# Side-chain changes in a minibinder against a HicB-like antitoxin

The surface covered by the binder was a largely hydrophobic patch of strand, helix and loop, rich in isoleucine and bordered by charged residues. It belonged to the target, a HicB-like antitoxin domain-containing protein from Peptostreptococcus anaerobius.

Target sequence: MNNKRVLEYPVILKSENRWIIIDIPDLNCTTQAENIGEVIQMASDCIELMLMDMYEDEEDYPKPSKIEMLDYDIEKEIPVLVKINLNKVERATHKTRGER

Starting binder, a helical protein of 79 residues: NEEREKASKKEKEVLEEVERYKALIKFAQKEEKEVTKELKEATSPKDKERLKKELEKVREELIKYLSELSDLIYDYASQ

The predicted pose of the binder on its target:
Amino acid sequence: MNNKRVLEYPVILKSENRWIIIDIPDLNCTTQAENIGEVIQMASDCIELMLMDMYEDEEDYPKPSKIEMLDYDIEKEIPVLVKINLNKVERATHKTRGER
Amino acid sequence: NEEREKASKKEKEVLEEVERYKALIKFAQKEEKEVTKELKEATSPKDKERLKKELEKVREELIKYLSELSDLIYDYASQ
Repeated sequence: MNNKRVLEYPVILKSENRWIIIDIPDLNCTTQAENIGEVIQMASDCIELMLMDMYEDEEDYPKPSKIEMLDYDIEKEIPVLVKINLNKVERATHKTRGER
Repeated sequence: NEEREKASKKEKEVLEEVERYKALIKFAQKEEKEVTKELKEATSPKDKERLKKELEKVREELIKYLSELSDLIYDYASQ
């Protein structure tokens, strides 16, 4: 089933100065984008790198949180689901950078 | 130029839709909080069952708005 190879991680967006800060609670990491049009790419890149490290270390991927259960202030923060293709992640592990 | 102006107008339209969804989500979150409080205070089994169904309905509404907001941003960022 195609859905078994996709995980959807929620991220939380918040504006800070000229940046959009992208918090990724399930992976305890943060990245950023210059504008809303770049958010998905930047979040995907970050999540994919983290999952590649876990795959390489033979660790289980974290279970995505339910977006409706996250703690955020909708007045200041925007929750977004980011879809990750696990086949892409696992295919890319042969080109691991090493440090994170 | 025309391409840069068109992209800026489209971004503005997306951000306006985001604000609409934030308002809908905020309203649904308020409803969920109110129903949750009523459910905690309910004592009769019939009231609890009614409130549990109401809570489920409000949560489905919240999930729908969150999903639509995500789709909106995804569709814009994928162009």

All structures and binding outcomes described here are computational predictions, not measurements. Each design was made from, and compared with, the best one so far, called the parent. All changes were in the binder.

## Design 1: L to F at position 15, V to A at 18, L to A at 69, S to G at 70

Binder L15 rested on target I36, V18 and L69 both met target I78, and S70 hydrogen-bonded to the backbone of target L81. Together, the changes were strongly disfavored by the calculation. No reliable complex emerged. Trimming two side chains around target I78 may have hollowed out the interface, but no change could be blamed individually.

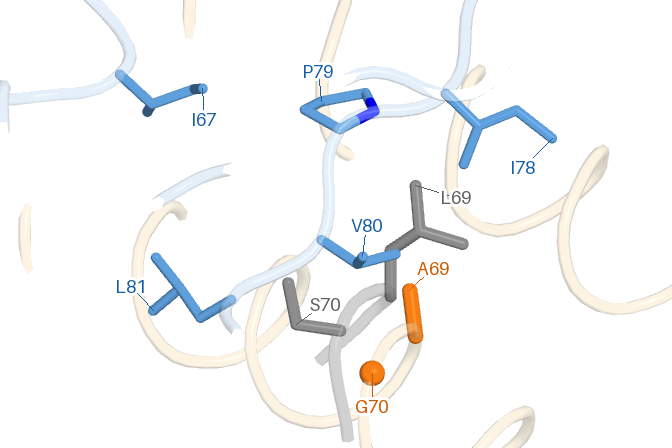
S to G at position 70 and L to A at 69 near target I78, V80 and L81, with old side chains gray, new ones orange and target residues blue. Dashes in these pictures mark polar contacts in a single prediction; only those that persist from model to model count as bonds in the text.

## Design 2: S to N at position 70

Binder S70, on the third helix, formed a hydrogen bond with the backbone of target L81. Asparagine was predicted to be neutral and was not kept. It preserved that bond and packed against target V80 and L81, while binder L66 lost target P79. Either small polar residue apparently suited this strand.

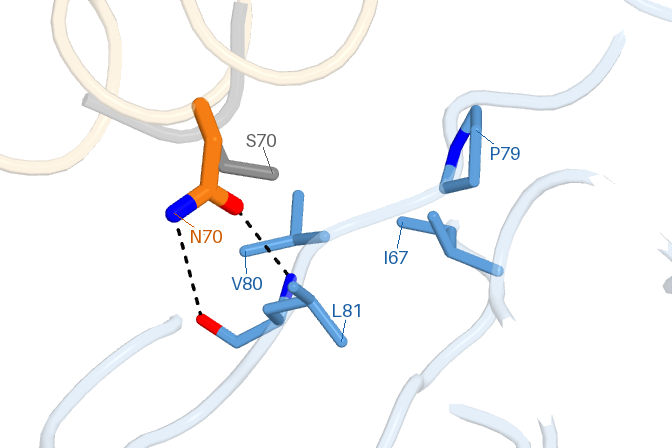
S to N at position 70 beside target P79, V80 and L81.

## Design 3: L to I at position 15, K to T at 22, I to F at 25, Y to S at 76

Binder L15 touched target I36, and Y76 covered target I36 and G37. Binder K22 and I25 met target I74, with K22 also contacting and hydrogen-bonding to target E75. The result was a large predicted loss. The binder could not be placed with confidence, leaving the individual effects unresolved.

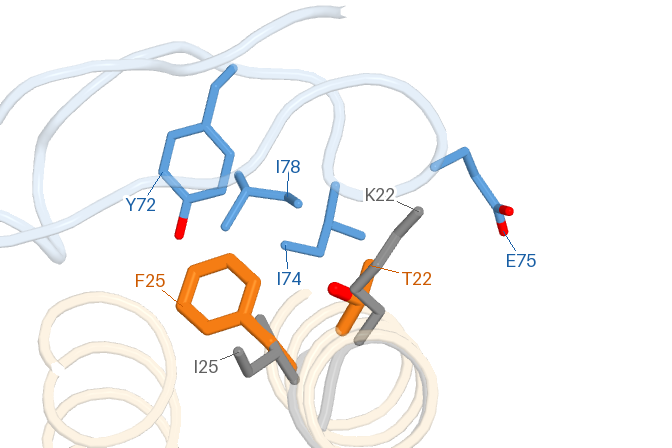
K to T at position 22 and I to F at 25, overlaid on the parent's pose near target I74, E75 and I78.

## Design 4: K to Y at position 22

From the second helix, binder K22 lay along target I74 and E75 and hydrogen-bonded to the E75 backbone. With tyrosine, the design was predicted to bind far more weakly, and no dependable binding position was found. A rigid ring probably could not follow the target loop as a flexible chain did.

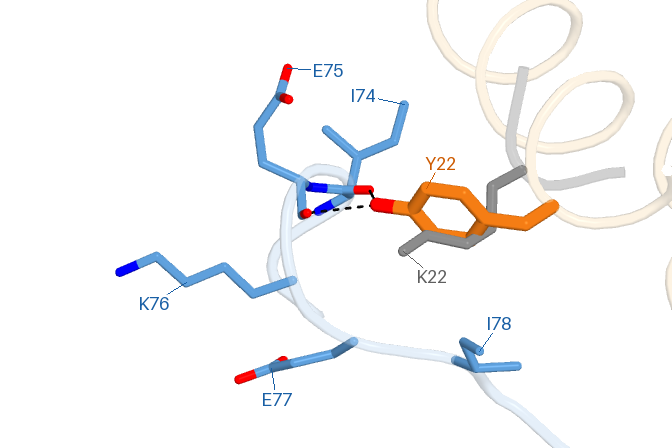
K to Y at position 22 near target I74, E75 and I78.

## Design 5: E to V at position 11, L to V at 15, K to N at 26, L to N at 66

Binder E11 grazed target N35 and I36, and L15 packed against that isoleucine. Binder K26 met target I74 and formed a salt bridge with E75, while binder L66 contacted target I67, E68 and P79. The set was expected to hurt badly, so the starting binder remained the parent. The modelled arrangement was uncertain, though removing a salt bridge and putting an amide against hydrophobic residues were plausible costs.

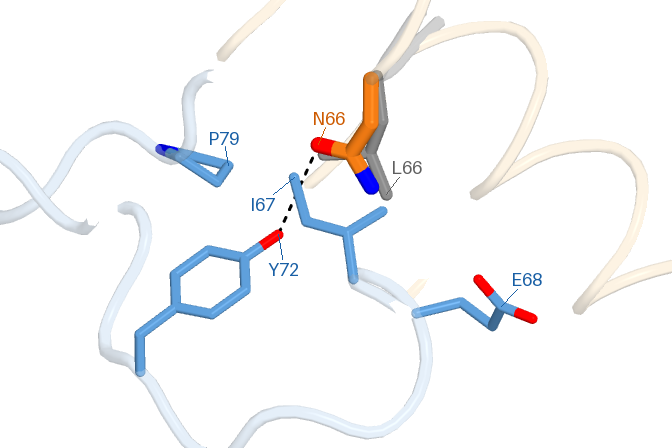
L to N at position 66 near target I67, E68 and P79.

## Design 6: I to L at position 63

Binder I63 leaned on target E68 from the third helix. The leucine design was predicted to bind more tightly and became the parent. L63 touched the same residue. Elsewhere, binder R59 gained target M69 and binder S70 packed on target L81, although binder K22 lost its hydrogen bond. Leucine suits helices better than isoleucine does and may have let this one settle against the target.

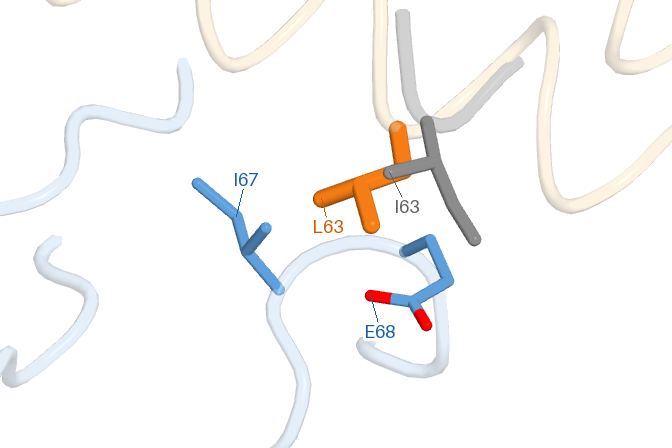
I to L at position 63 beside target I67 and E68.

## Design 7: L to W at position 15

Binder L15, on the second helix, packed against target I36. Tryptophan was predicted to be beneficial and was carried forward. It spanned target I36 and I78, so the broad ring probably filled hydrophobic space that leucine had left open. Binder E11 also settled onto target I36, while binder K22 recovered its hydrogen bond and lost a contact with target I78.

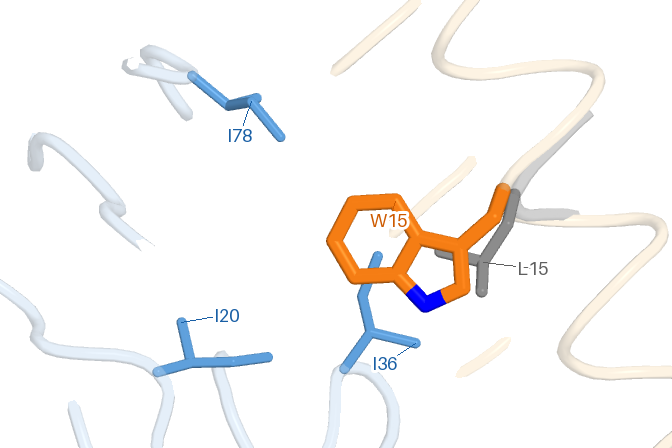
L to W at position 15 among target I20, I36 and I78.

## Design 8: Y to H at position 76

Near the binder's C-terminus, Y76 covered target I36 and G37. The calculation had no real preference between the two rings, and tyrosine stayed. Histidine touched only target I36, but binder V14 gained packing on that residue and binder E11 hydrogen-bonded to its backbone, perhaps compensating.

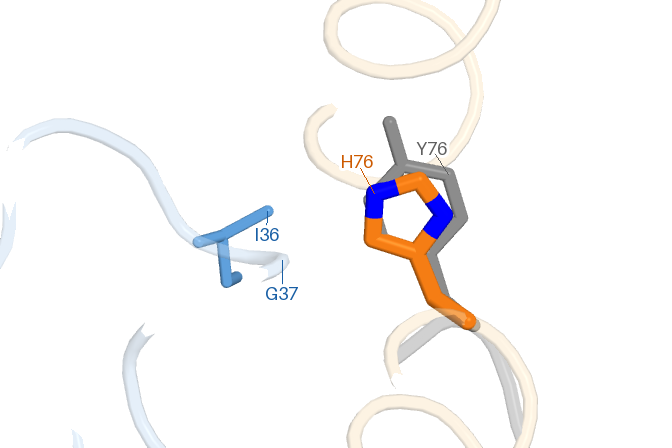
Y to H at position 76 beside target I36 and G37.

## Design 9: K to I at position 22

In the parent, binder K22 contacted target I74 and E75 and bonded to the latter's backbone. Isoleucine brought a predicted loss and was dropped. It touched target I74 and I78 but no longer E75, and binder V18 lost target I78. A short, branched side chain may have crowded its neighbor while lacking lysine's reach.

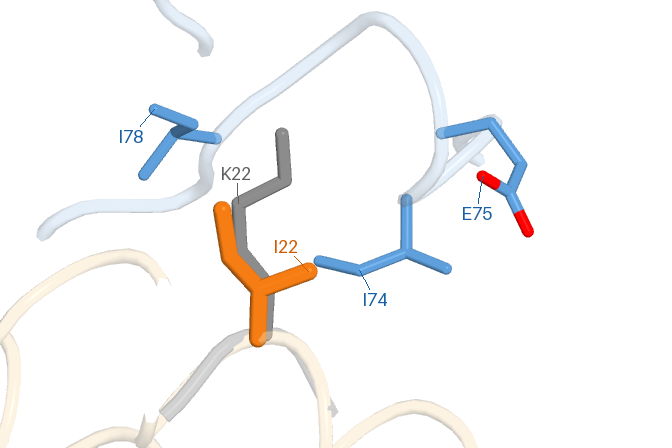
K to I at position 22 near target I74, E75 and I78.

## Design 10: E to L at position 11

Binder E11 rested against target I36. The change was expected neither to help nor to hurt, and the parent stood. Leucine only brushed that isoleucine, and binder Y74 lost its packing on target K83. Added hydrophobicity seemingly offered little at this edge of the patch.

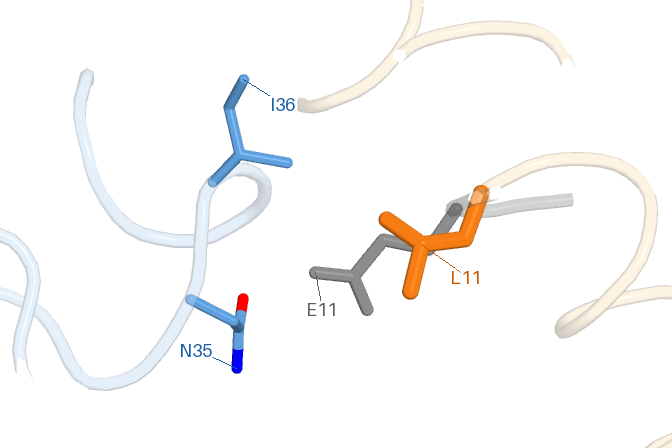
E to L at position 11 near target N35 and I36.

## Design 11: R to L at position 59

Binder R59, on the third helix, touched target M69. Predicted binding was essentially unchanged, so arginine was retained. Leucine made the same contact, suggesting that it depended on the hydrocarbon part of the side chain more than on charge.

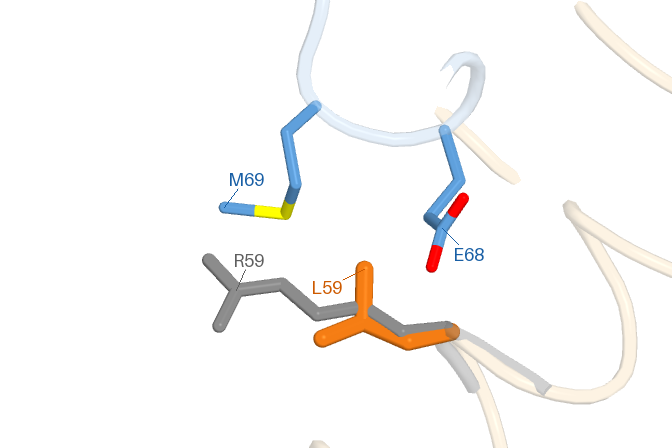
R to L at position 59 beside target E68 and M69.

## Design 12: L to I at position 62

Binder L62 packed against target E68. Its isomer was predicted to be strongly deleterious and was discarded. I62 made no lasting target contact, and binder R59, L66 and S70 lost packing on target M69, E68 and L81, respectively, although binder A77 gained target G37. Branching next to the backbone may have shifted how the third helix sat.

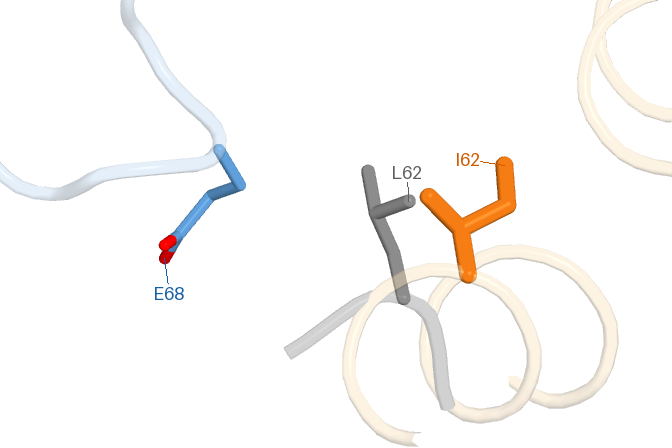
L to I at position 62 near target E68.

## Design 13: D to E at position 71

Binder D71 scarcely reached target K83. Lengthening it was predicted to be neutral, and aspartate stayed. Glutamate did form a salt bridge with that lysine, but water competes for exposed charges, which may explain why the pair added little.

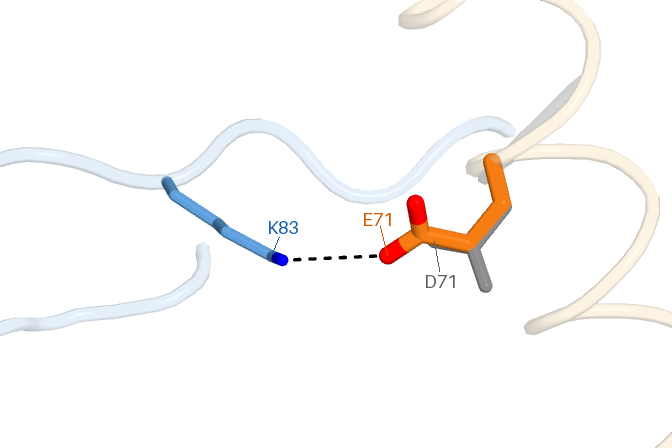
D to E at position 71 near target K83.

## Design 14: W to G at position 15

Binder W15 bridged target I36 and I78. With glycine, the design was predicted to bind much more weakly, and tryptophan was retained. G15 had no persistent contact. Binder E11 and V18 lost their packing and binder K22 its hydrogen bond, although binder S70 gained target V80. The ring had probably anchored the second helix, which glycine may also have destabilized.

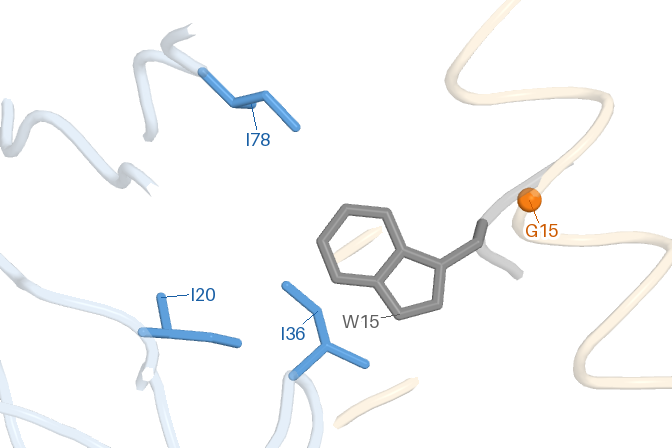
W to G at position 15 among target I20, I36 and I78.

## Design 15: K to P at position 9, K to M at 22, S to R at 67, Y to E at 74

Binder K9 had no stable target contact, K22 lay along target I74 and E75, and S67 grazed target L81. Binder Y74 packed on target I40, V82 and K83 and hydrogen-bonded to the K83 backbone. The combination was favored by the calculation and became the parent.

Binder M22 packed on target I78 and P79, and binder R67 formed a salt bridge with target E8. Binder P9 stayed clear of the target, while E74 only skimmed target I40 and K83. Target E68 gained packing from binder E32 and a salt bridge from binder R59, but lost binder L62. Binder I25 and R59 left target I74 and M69, respectively. The new packing and charge pairs may have outweighed the lost tyrosine, but no change was isolated.

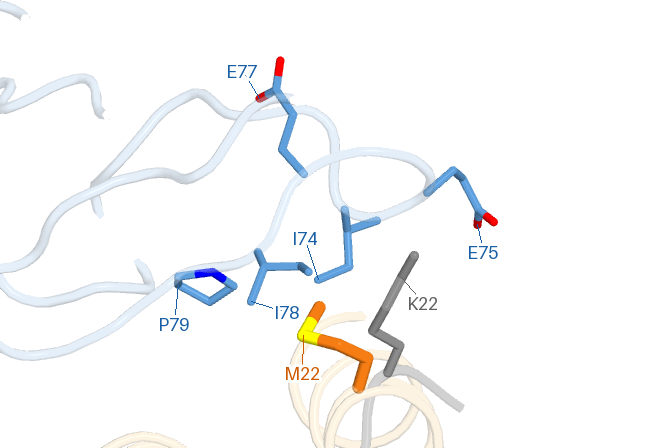
K to M at position 22 near target I74, E75, I78 and P79.

## Design 16: K to N at position 6, E to L at 32, L to A at 62, E to N at 74

Binder K6 made no steady contact, E32 touched target E68, L62 rested on target I67, and E74 skimmed target I40 and K83. These changes were expected to hurt and were not kept.

Binder N6 remained off the interface, L32 met target I67 and E68, A62 still touched target I67, and N74 packed on target I40. Binder L66 and S70 lost packing on target I67 and L81, and binder D71 lost a salt bridge with target K83. Binder R4 gained a hydrogen bond to target S15, but binder R59 approached the like-charged target K66. Looser packing and repulsion may both have contributed.

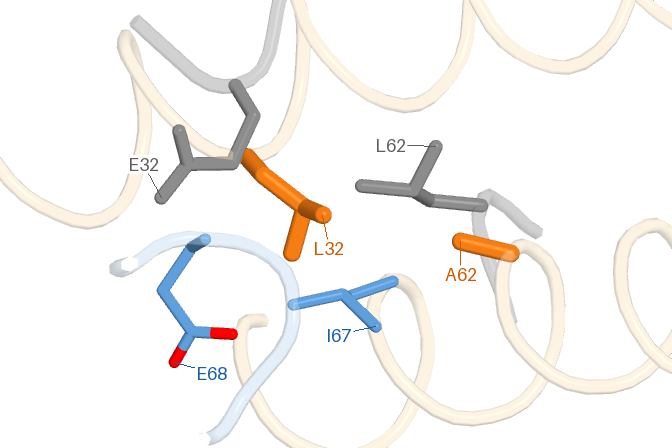
E to L at position 32 and L to A at 62 beside target I67 and E68.

## What the target wanted from a binder

Design 15 was the best overall and was predicted to bind far more tightly than the starting binder, with a confidently modelled interface. It carried P9, W15, M22, L63, R67 and E74.

Final binder: NEEREKASPKEKEVWEEVERYMALIKFAQKEEKEVTKELKEATSPKDKERLKKELEKVREELLKYLRELSDLIEDYASQ

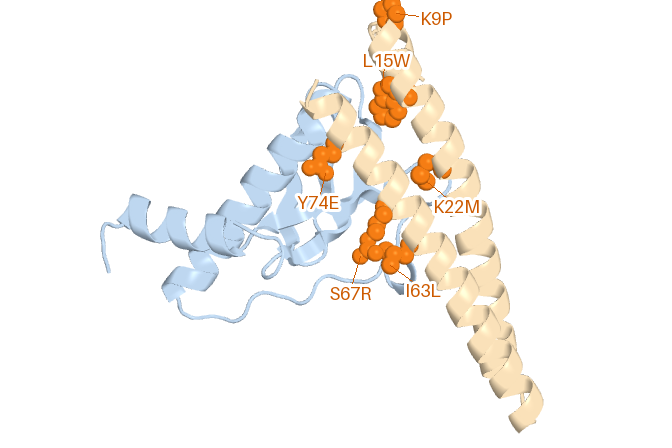
The final complex, with the target pale blue, the binder pale orange and side chains that differ from the start as orange spheres.

The predictions favored a large hydrophobic anchor at binder position 15, where tryptophan finally covered target I20, I36 and I78. Binder V18, L66 and I73 extended the nonpolar face over target I78, P79, V80 and I40, though none was changed alone. Position 22 appeared to need a long, flexible side chain such as lysine or methionine. Leucine was preferred to isoleucine at both 62 and 63, and a small polar residue at 70 supplied a hydrogen bond to the backbone of target L81.

Around this core, binder K26, R59, R67 and D71 paired with target E75, E68, E8 and K83, respectively, although an added salt bridge did not guarantee a predicted gain. Positions 11, 59, 71 and 76 tolerated the single changes tried. The calculations argued most clearly against glycine at binder position 15, tyrosine at 22 and isoleucine at 62, and more moderately against isoleucine at 22.